Researcher: The target is a DUF1488 domain-containing protein from Hyphomicrobiales, and the binder is a nanobody.
Target sequence: MMAISFPNTSRSYDPLKRCVRFWGYDSTFEISFYLAEDALQKFSPQPQMDEAVSLSVFDGNRKRIERAAHAAYERQRRSFYMLSKADF
Starting nanobody, numbered sequentially along the chain: QVQLQESGGGLVQAGGSLRLSCAVSGSVSRVNLMGWYRQAPGKQREFVASIIIESSTYYRDSVKGRFTISRDNAKNTVYLQMNSLKPEDTAVYYCNADQRRSGNSASYQDYWGQGTQVTVSS

Modelled complex:
Amino acid sequence: MMAISFPNTSRSYDPLKRCVRFWGYDSTFEISFYLAEDALQKFSPQPQMDEAVSLSVFDGNRKRIERAAHAAYERQRRSFYMLSKADF
Amino acid sequence: QVQLQESGGGLVQAGGSLRLSCAVSGSVSRVNLMGWYRQAPGKQREFVASIIIESSTYYRDSVKGRFTISRDNAKNTVYLQMNSLKPEDTAVYYCNADQRRSGNSASYQDYWGQGTQVTVSS
């Protein structure tokens, strides 16, 4: 049984935090995730990451990112998570 | 509405220490993620440290082992202890809070303080 699911592909870029936000669901509860810039850089090293590049890297690594998000949720149930390069 | 007020910045020599404080006031329920960011002149704002309400902490690599983020829930205050300061730590430091508008809503509100200057001289 999966405690958290990712039923859609929604995600957004935060330009001040330079991270990508995405969401999972545990029943009707929305679980917020931030994917930190250092994880994006680990997936695809770039000298500069703007919104378009960050979202493209996220989309290309979505399954890996969702697996890490699922593992984080299974280790400790919270409503917010930051995933960094250490989580991959 | 959440209000953030930073304090504790100043001028310090390299190798020194400072402790930044971020006092959180207003409607503080569902403020689950707080952090510190910094911005030096001519550079983009960059992540420094964050803390989730149940004490998980995250740090930028260049400050790991030197900086410690902590939270005092009784005082609604988040701290950044900065040790072994270097000239490259010179920046305006901003407190940030991420508040969910309701229990299971997609809506959230992002709050920023006005910043506190940290200057590390060699």
Every structure and every outcome we discuss is computed, not measured, so any statement about binding is a prediction. Take p.Asn32Leu in CDR1 as the first candidate. How does it fare?

Modeller: It is predicted to be neutral, so the template stays as it is. The binder's Asn32 packs against the target's Phe80, and Leu32 does the same, while the neighbouring Leu33 also gains contact with Phe80. The likely reading is that asparagine already fills this spot well enough for the extra greasy surface to add little.

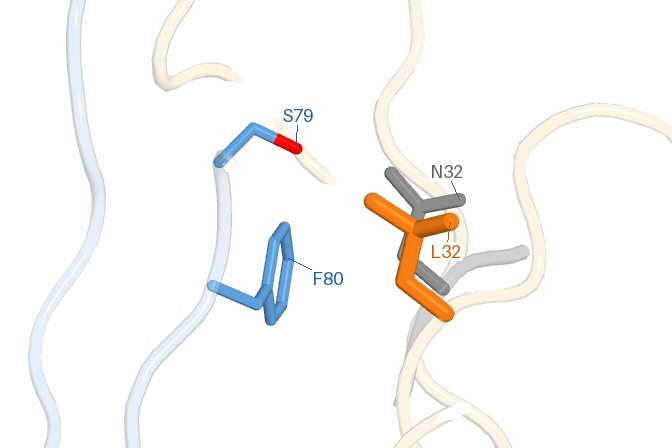
Close-up of p.Asn32Leu, with the old side chain gray, the new one orange, and the target's Ser79 and Phe80 blue. Each close-up shows one of several predicted models, with close polar atoms joined by dashes; a bond that most other predictions lack is treated as absent in the text.

Researcher: Next, a triple candidate: p.Tyr58Asn in CDR2, with p.Asn104Arg and p.Tyr108Ala in CDR3.

Modeller: Neutral again in silico, and the template is kept. Tyr58 packs on the target's Met82, whereas Asn58 hydrogen-bonds to that residue's backbone. Asn104 has only marginal contact around the target's Glu30, and Arg104 finds no stable partner. Tyr108 loses its packing on the target's Arg21 when it becomes alanine. The whole pose shifts: the binder's Arg100 now pairs with the target's Asp14, but Asp98 gives up its salt bridge with Arg21. Gains and losses may simply offset each other, and the three effects cannot be separated.

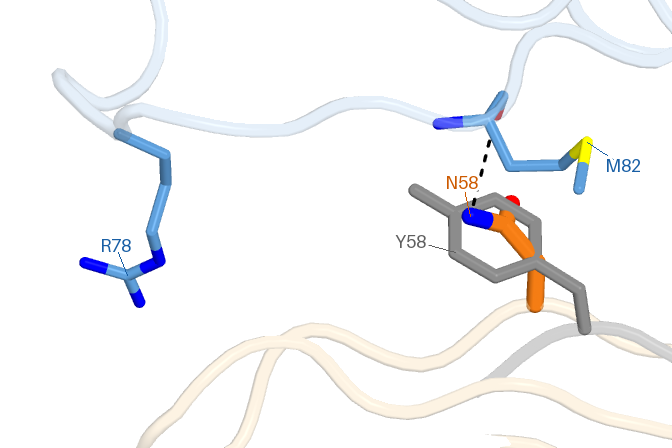
Close-up of p.Tyr58Asn, with the target's Arg78 and Met82.

Researcher: What about p.Asp110Tyr, near the end of CDR3?

Modeller: This one is expected to hurt badly, and the template is unchanged. Asp110 forms a salt bridge with the target's Lys17, although it also sits near the target's Asp14, a like charge. The variant has no reliably modelled placement, so its new contacts are unknown. A probable cause is that tyrosine has no negative charge to offer Lys17.

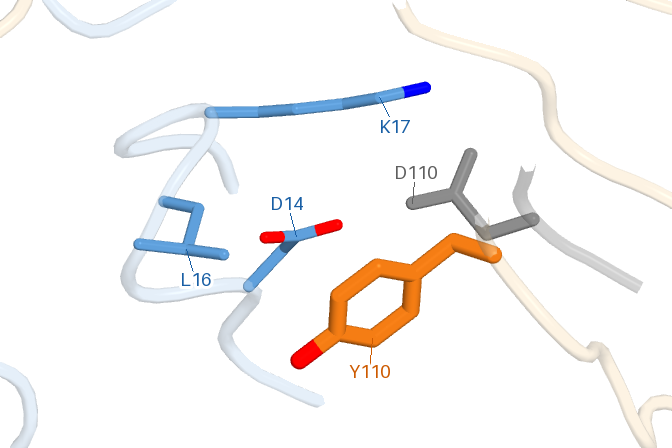
Close-up of p.Asp110Tyr, with the target's Asp14, Leu16 and Lys17.

Researcher: And p.Ser105Thr, also in CDR3?

Modeller: No real change is predicted, and the template stands. Serine only grazes the target's Glu30, and so does threonine. The two side chains are similar in size and polarity, which probably explains the result.

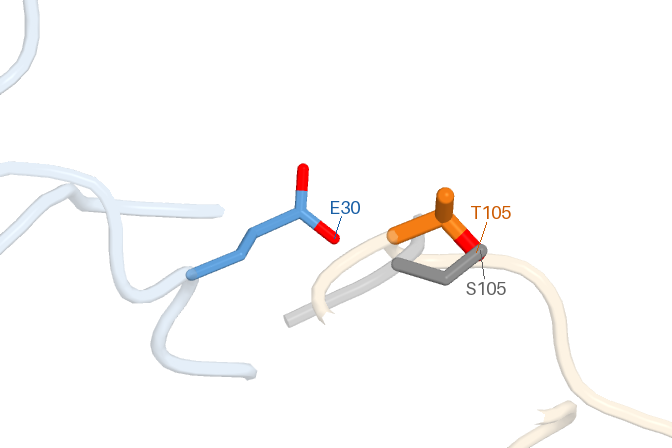
Close-up of p.Ser105Thr, with the target's Glu30.

Researcher: Now three replacements together: p.Ile52Leu in CDR2, plus p.Tyr108Arg and p.Asp110Gly in CDR3.

Modeller: The combination is predicted to bind worse, so the template holds. In the template, Ile52 packs on the target's Phe80 and Tyr81, Tyr108 on its Arg21, and Asp110 pairs with its Lys17. The model cannot place the variant dependably. Losing the acid at 110 and adding a positive charge opposite Arg21 could both contribute, but the trio doesn't reveal how much each matters.

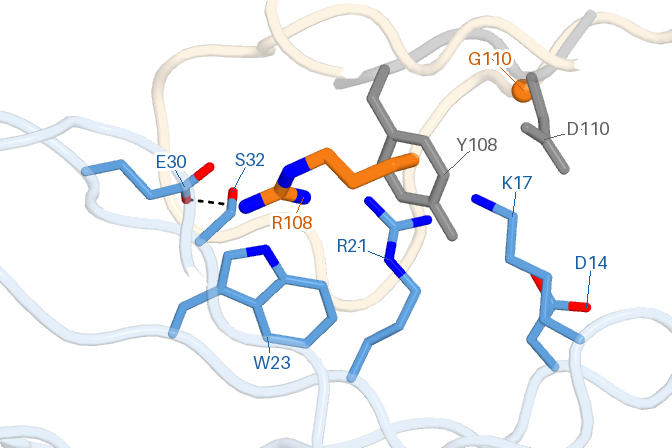
Close-up of p.Tyr108Arg and p.Asp110Gly, with the target's Asp14, Lys17, Arg21, Trp23, Glu30 and Ser32.

Researcher: Another CDR3 triple: p.Asp98Val, p.Ala106Leu and p.Asp110Pro.

Modeller: Strongly deleterious, by prediction, and not carried forward. Asp98 makes a salt bridge with the target's Arg21 and a hydrogen bond to its Tyr34. Ala106 contributes a backbone hydrogen bond to the target's Glu30, and Asp110 pairs with Lys17. Where these residues end up in the variant is unclear. Two acids facing basic target residues disappear at once, a plausible reason for the drop, though the share due to each replacement stays open.

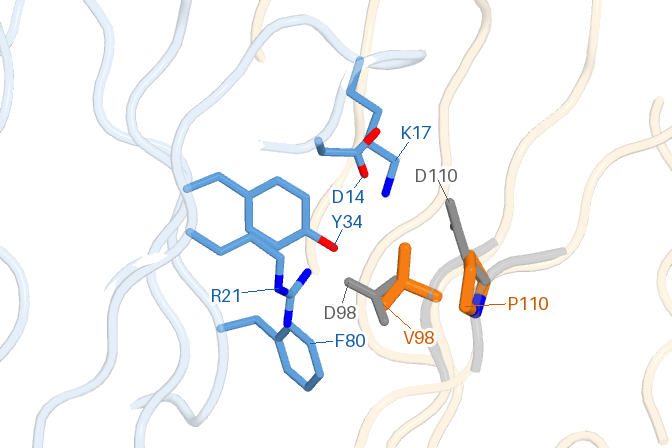
Close-up of p.Asp98Val and p.Asp110Pro, the variant laid onto the earlier design's pose, with the target's Asp14, Lys17, Arg21, Tyr34 and Phe80.

Researcher: Asp110 sits near the target's Asp14. Does p.Asp110Arg, alone, turn that to advantage?

Modeller: It underperforms by a wide margin in silico, and the template remains. The salt bridge between Asp110 and the target's Lys17 cannot survive a switch to a positive side chain. Arginine probably repels Lys17, and any attraction to Asp14 evidently doesn't compensate in the prediction. No trustworthy pose is available to show the new arrangement.

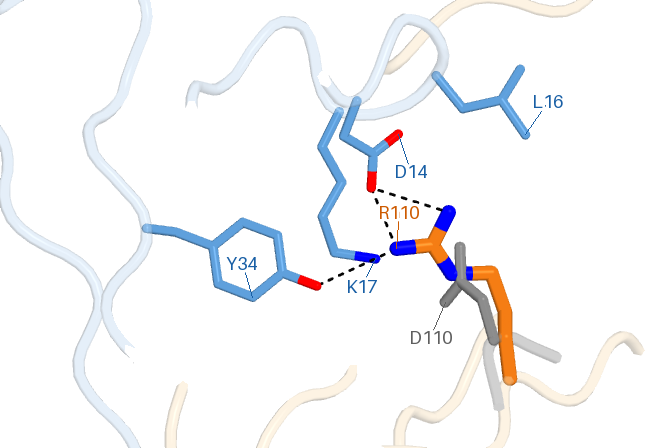
Close-up of p.Asp110Arg, with the target's Asp14, Leu16, Lys17 and Tyr34.

Researcher: Then p.Asp98Asn, a replacement of nearly the same size?

Modeller: Predicted to be deleterious, so the template doesn't change. Asp98 has its salt bridge with the target's Arg21 and its hydrogen bond to Tyr34. Asparagine is close in shape but neutral, which suggests that the charge matters here. The variant's own contacts are not modelled with confidence.

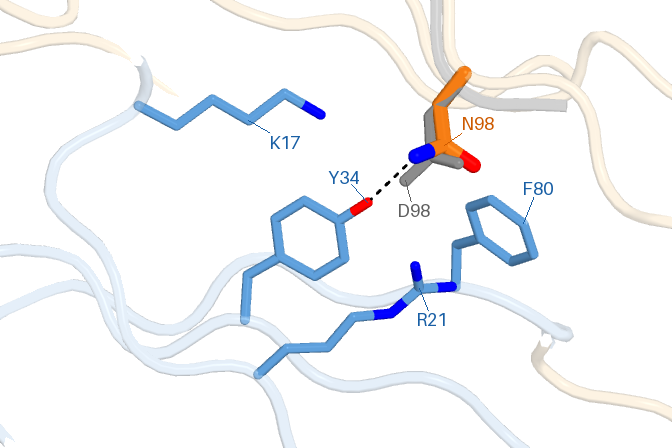
Close-up of p.Asp98Asn, with the target's Lys17, Arg21, Tyr34 and Phe80.

Researcher: The next candidate joins p.Leu33Asp in CDR1, p.Ser50Tyr in CDR2 and p.Asp110Trp in CDR3.

Modeller: It is expected to hurt, and the template is retained. Leu33 packs on the target's Tyr34, Ser50 has a glancing contact with Met82, and Asp110 holds Lys17. The variant's interface can't be read reliably. Tryptophan removes the charge that pairs with Lys17, a likely part of the problem, but the effects of the other two replacements are not isolated.

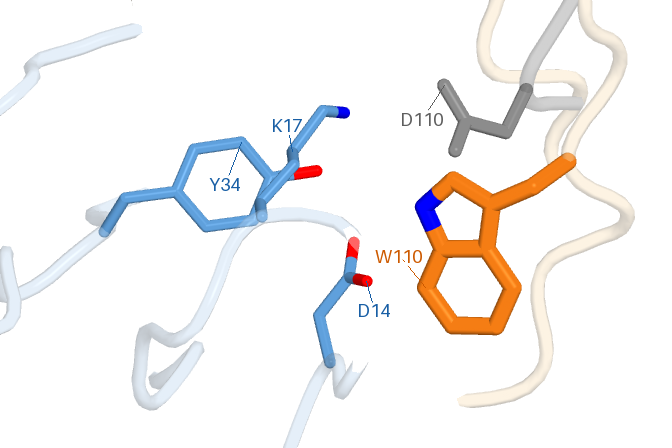
Close-up of p.Asp110Trp, with the target's Asp14, Lys17 and Tyr34.

Researcher: What does p.Ser50Gly do on its own?

Modeller: It is predicted to be beneficial and becomes the new template. Ser50 only brushes the target's Met82, and Gly50 has no stable contact, so the changes lie elsewhere. Leu33 now packs on the target's Phe80, Ile52 on its Arg78, and the backbone of Arg45 hydrogen-bonds to its Arg18. In exchange, Gln44 loses a hydrogen bond to Arg18, and Arg100 its packing on Phe80. Perhaps the smaller residue lets its neighbours settle better.

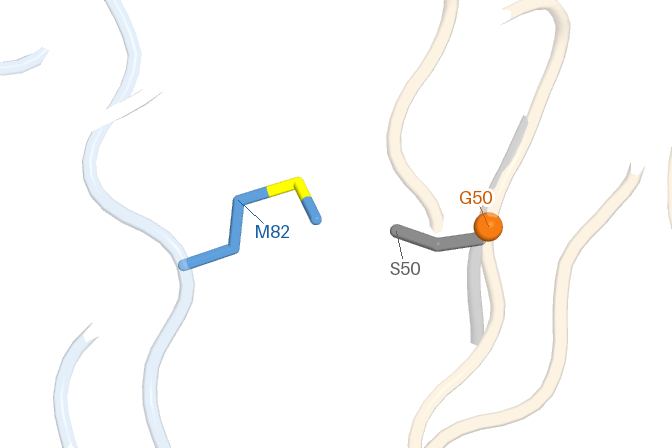
Close-up of p.Ser50Gly, with the target's Met82.

Researcher: On this template, how does p.Asp98Asn behave?

Modeller: Much worse, according to the prediction, and the template with Gly50 stays. Asp98 now forms salt bridges with both Lys17 and Arg21 of the target, besides its hydrogen bond to Tyr34. Neutral asparagine can't form either salt bridge, which fits the large loss. Its actual placement is uncertain.

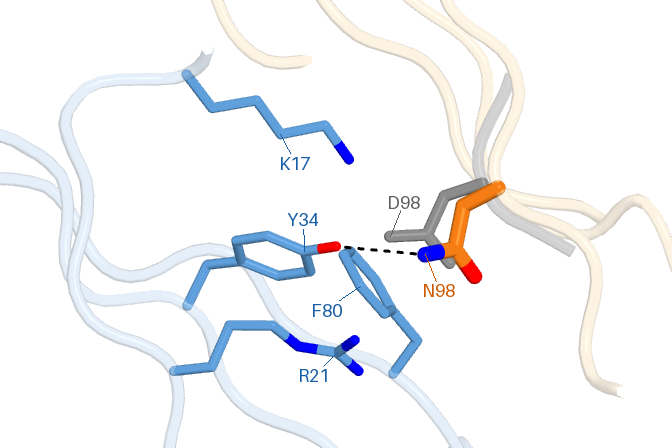
Close-up of p.Asp98Asn on the Gly50 template, with the target's Lys17, Arg21, Tyr34 and Phe80.

Researcher: And p.Ser55Gly, in CDR2?

Modeller: This candidate outperforms the template in silico and replaces it. Neither Ser55 nor Gly55 touches the target steadily. Next door, the binder's Glu54 trades a salt bridge with the target's Arg78 for hydrogen bonds to the side chain and backbone of Ser79, and Ser56 packs on Arg78. Asp61 loses its salt bridge with Lys85, and Arg100 its hydrogen bond to the Ser79 backbone. Glycine's flexibility may help the loop adjust, but the contacts alone don't prove it.

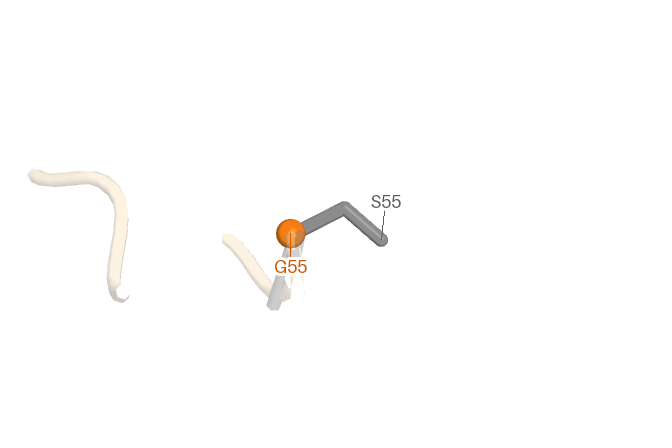
Close-up of p.Ser55Gly, the old binder laid onto the new pose, with no target residue close enough to be drawn.

Researcher: Now p.Ser105Ala, p.Ala106Glu and p.Tyr108Gln together in CDR3.

Modeller: The set is predicted to bind better, and it is carried forward as the template. Before, the backbone of Ser105 hydrogen-bonds to the target's Glu30, Ala106 packs on Trp23, and Tyr108 on Arg21. Afterwards, none of the three positions has a steady target contact. Instead, the backbones of Arg101 and Gly103 hydrogen-bond to Trp23 and Glu30 respectively, while Leu33 loses Tyr34. The loop may gain by engaging through other residues, but no single replacement can be credited.

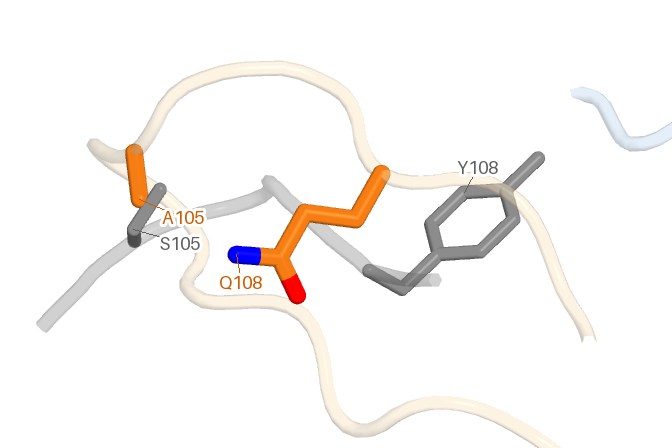
Close-up of p.Ser105Ala and p.Tyr108Gln, the old binder laid onto the new pose, with no target residue close enough to be drawn.

Researcher: Does p.Tyr58Asn, now alone, change anything?

Modeller: Yes, it is predicted to be deleterious, so Tyr58 stays in the template. That tyrosine packs on the target's Tyr81 and Met82 and hydrogen-bonds to Arg78 and the Met82 backbone. Asn58 keeps only the packing on Met82. The pose shifts too, and Asp98 loses its salt bridge with Arg21, despite new salt bridges from Asp61 to Lys85 and Arg100 to Asp14. The smaller, non-aromatic side chain probably covers less of this surface.

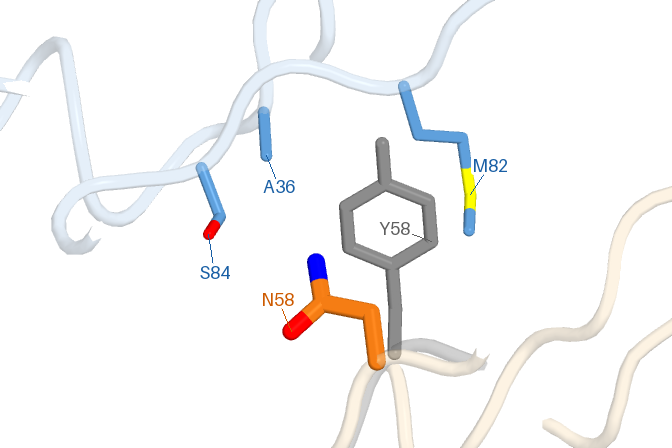
Close-up of p.Tyr58Asn, the old binder laid onto the new pose, with the target's Ala36, Met82 and Ser84.

Researcher: How about p.Val31Ile in CDR1?

Modeller: It underperforms in silico, and the template is kept. Neither side chain touches the target steadily. Nearby, though, Asn32 loses Phe80, the backbone of Arg101 loses its hydrogen bond to Trp23, and Tyr58 swaps a hydrogen bond to the Met82 backbone for packing on Phe80. The added bulk may disturb the loop indirectly.

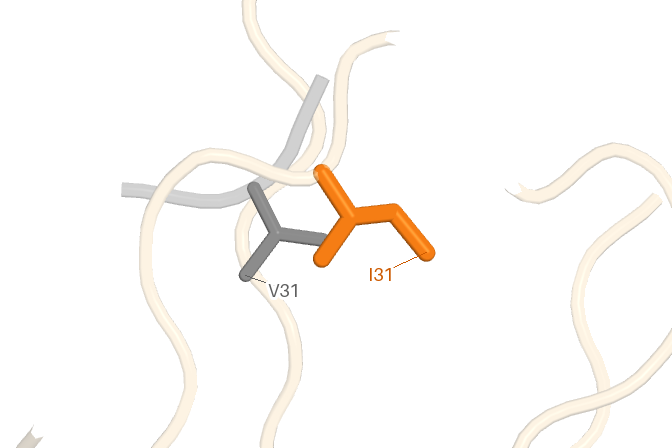
Close-up of p.Val31Ile, with no target residue close enough to be drawn.

Researcher: And p.Asp98Glu with p.Ser102Gly and p.Gly103Arg, all in CDR3?

Modeller: Predicted to be far worse; the template is unchanged. Glu98 keeps the salt bridges with the target's Lys17 and Arg21 and adds a hydrogen bond to Tyr34, so lost charge isn't the explanation. However, Ser102 loses its hydrogen bond to Glu30, Gly103 its backbone hydrogen bonds to Ser10 and Glu30, and the pose shifts. Those losses may outweigh what Glu98 preserves, but the replacements are not tested separately.

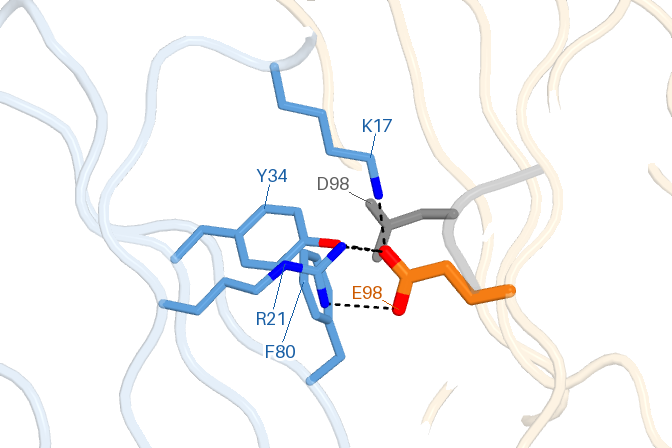
Close-up of p.Asp98Glu, with the target's Lys17, Arg21, Tyr34 and Phe80.

Researcher: Which design is best overall, then?

Modeller: The current template, which carries p.Ser50Gly, p.Ser55Gly, p.Ser105Ala, p.Ala106Glu and p.Tyr108Gln. It is predicted to bind far better than the starting nanobody.
Best design: QVQLQESGGGLVQAGGSLRLSCAVSGSVSRVNLMGWYRQAPGKQREFVAGIIIEGSTYYRDSVKGRFTISRDNAKNTVYLQMNSLKPEDTAVYYCNADQRRSGNAESQQDYWGQGTQVTVSS

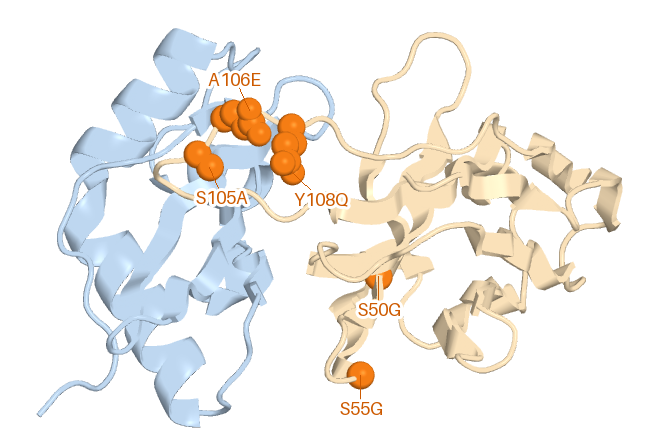
The whole final complex, target pale blue and binder pale orange, with the side chains that differ from the start as orange spheres.

Researcher: What does this target want from a binder?

Modeller: The predictions favor acids facing the target's basic Lys17 and Arg21. Aspartate is the best choice tried at 110, where every neutral or positive replacement scores worse, alone or in company. At 98, asparagine hurts alone on both templates tested; glutamate remains unresolved, because it comes with other changes.

Against the target's Phe80, Tyr81 and Met82, they favor packing from Leu33, Ile52, Phe47 and Tyr58. Tyr58 looks worth keeping on the improved template, though asparagine there is tolerated within an earlier combination. Near Arg78 and Ser79, polar Glu54 and Ser56 fit well, and around Glu30, Ser102 and the backbone of Gly103 supply hydrogen bonds.

Glycine is favored at 50 and 55, while extra bulk at 31 is best avoided. Position 108 tolerates losing its aromatic ring, at least in combinations. The wider lesson is that a residue without direct target contact can still change the predicted result through its neighbours.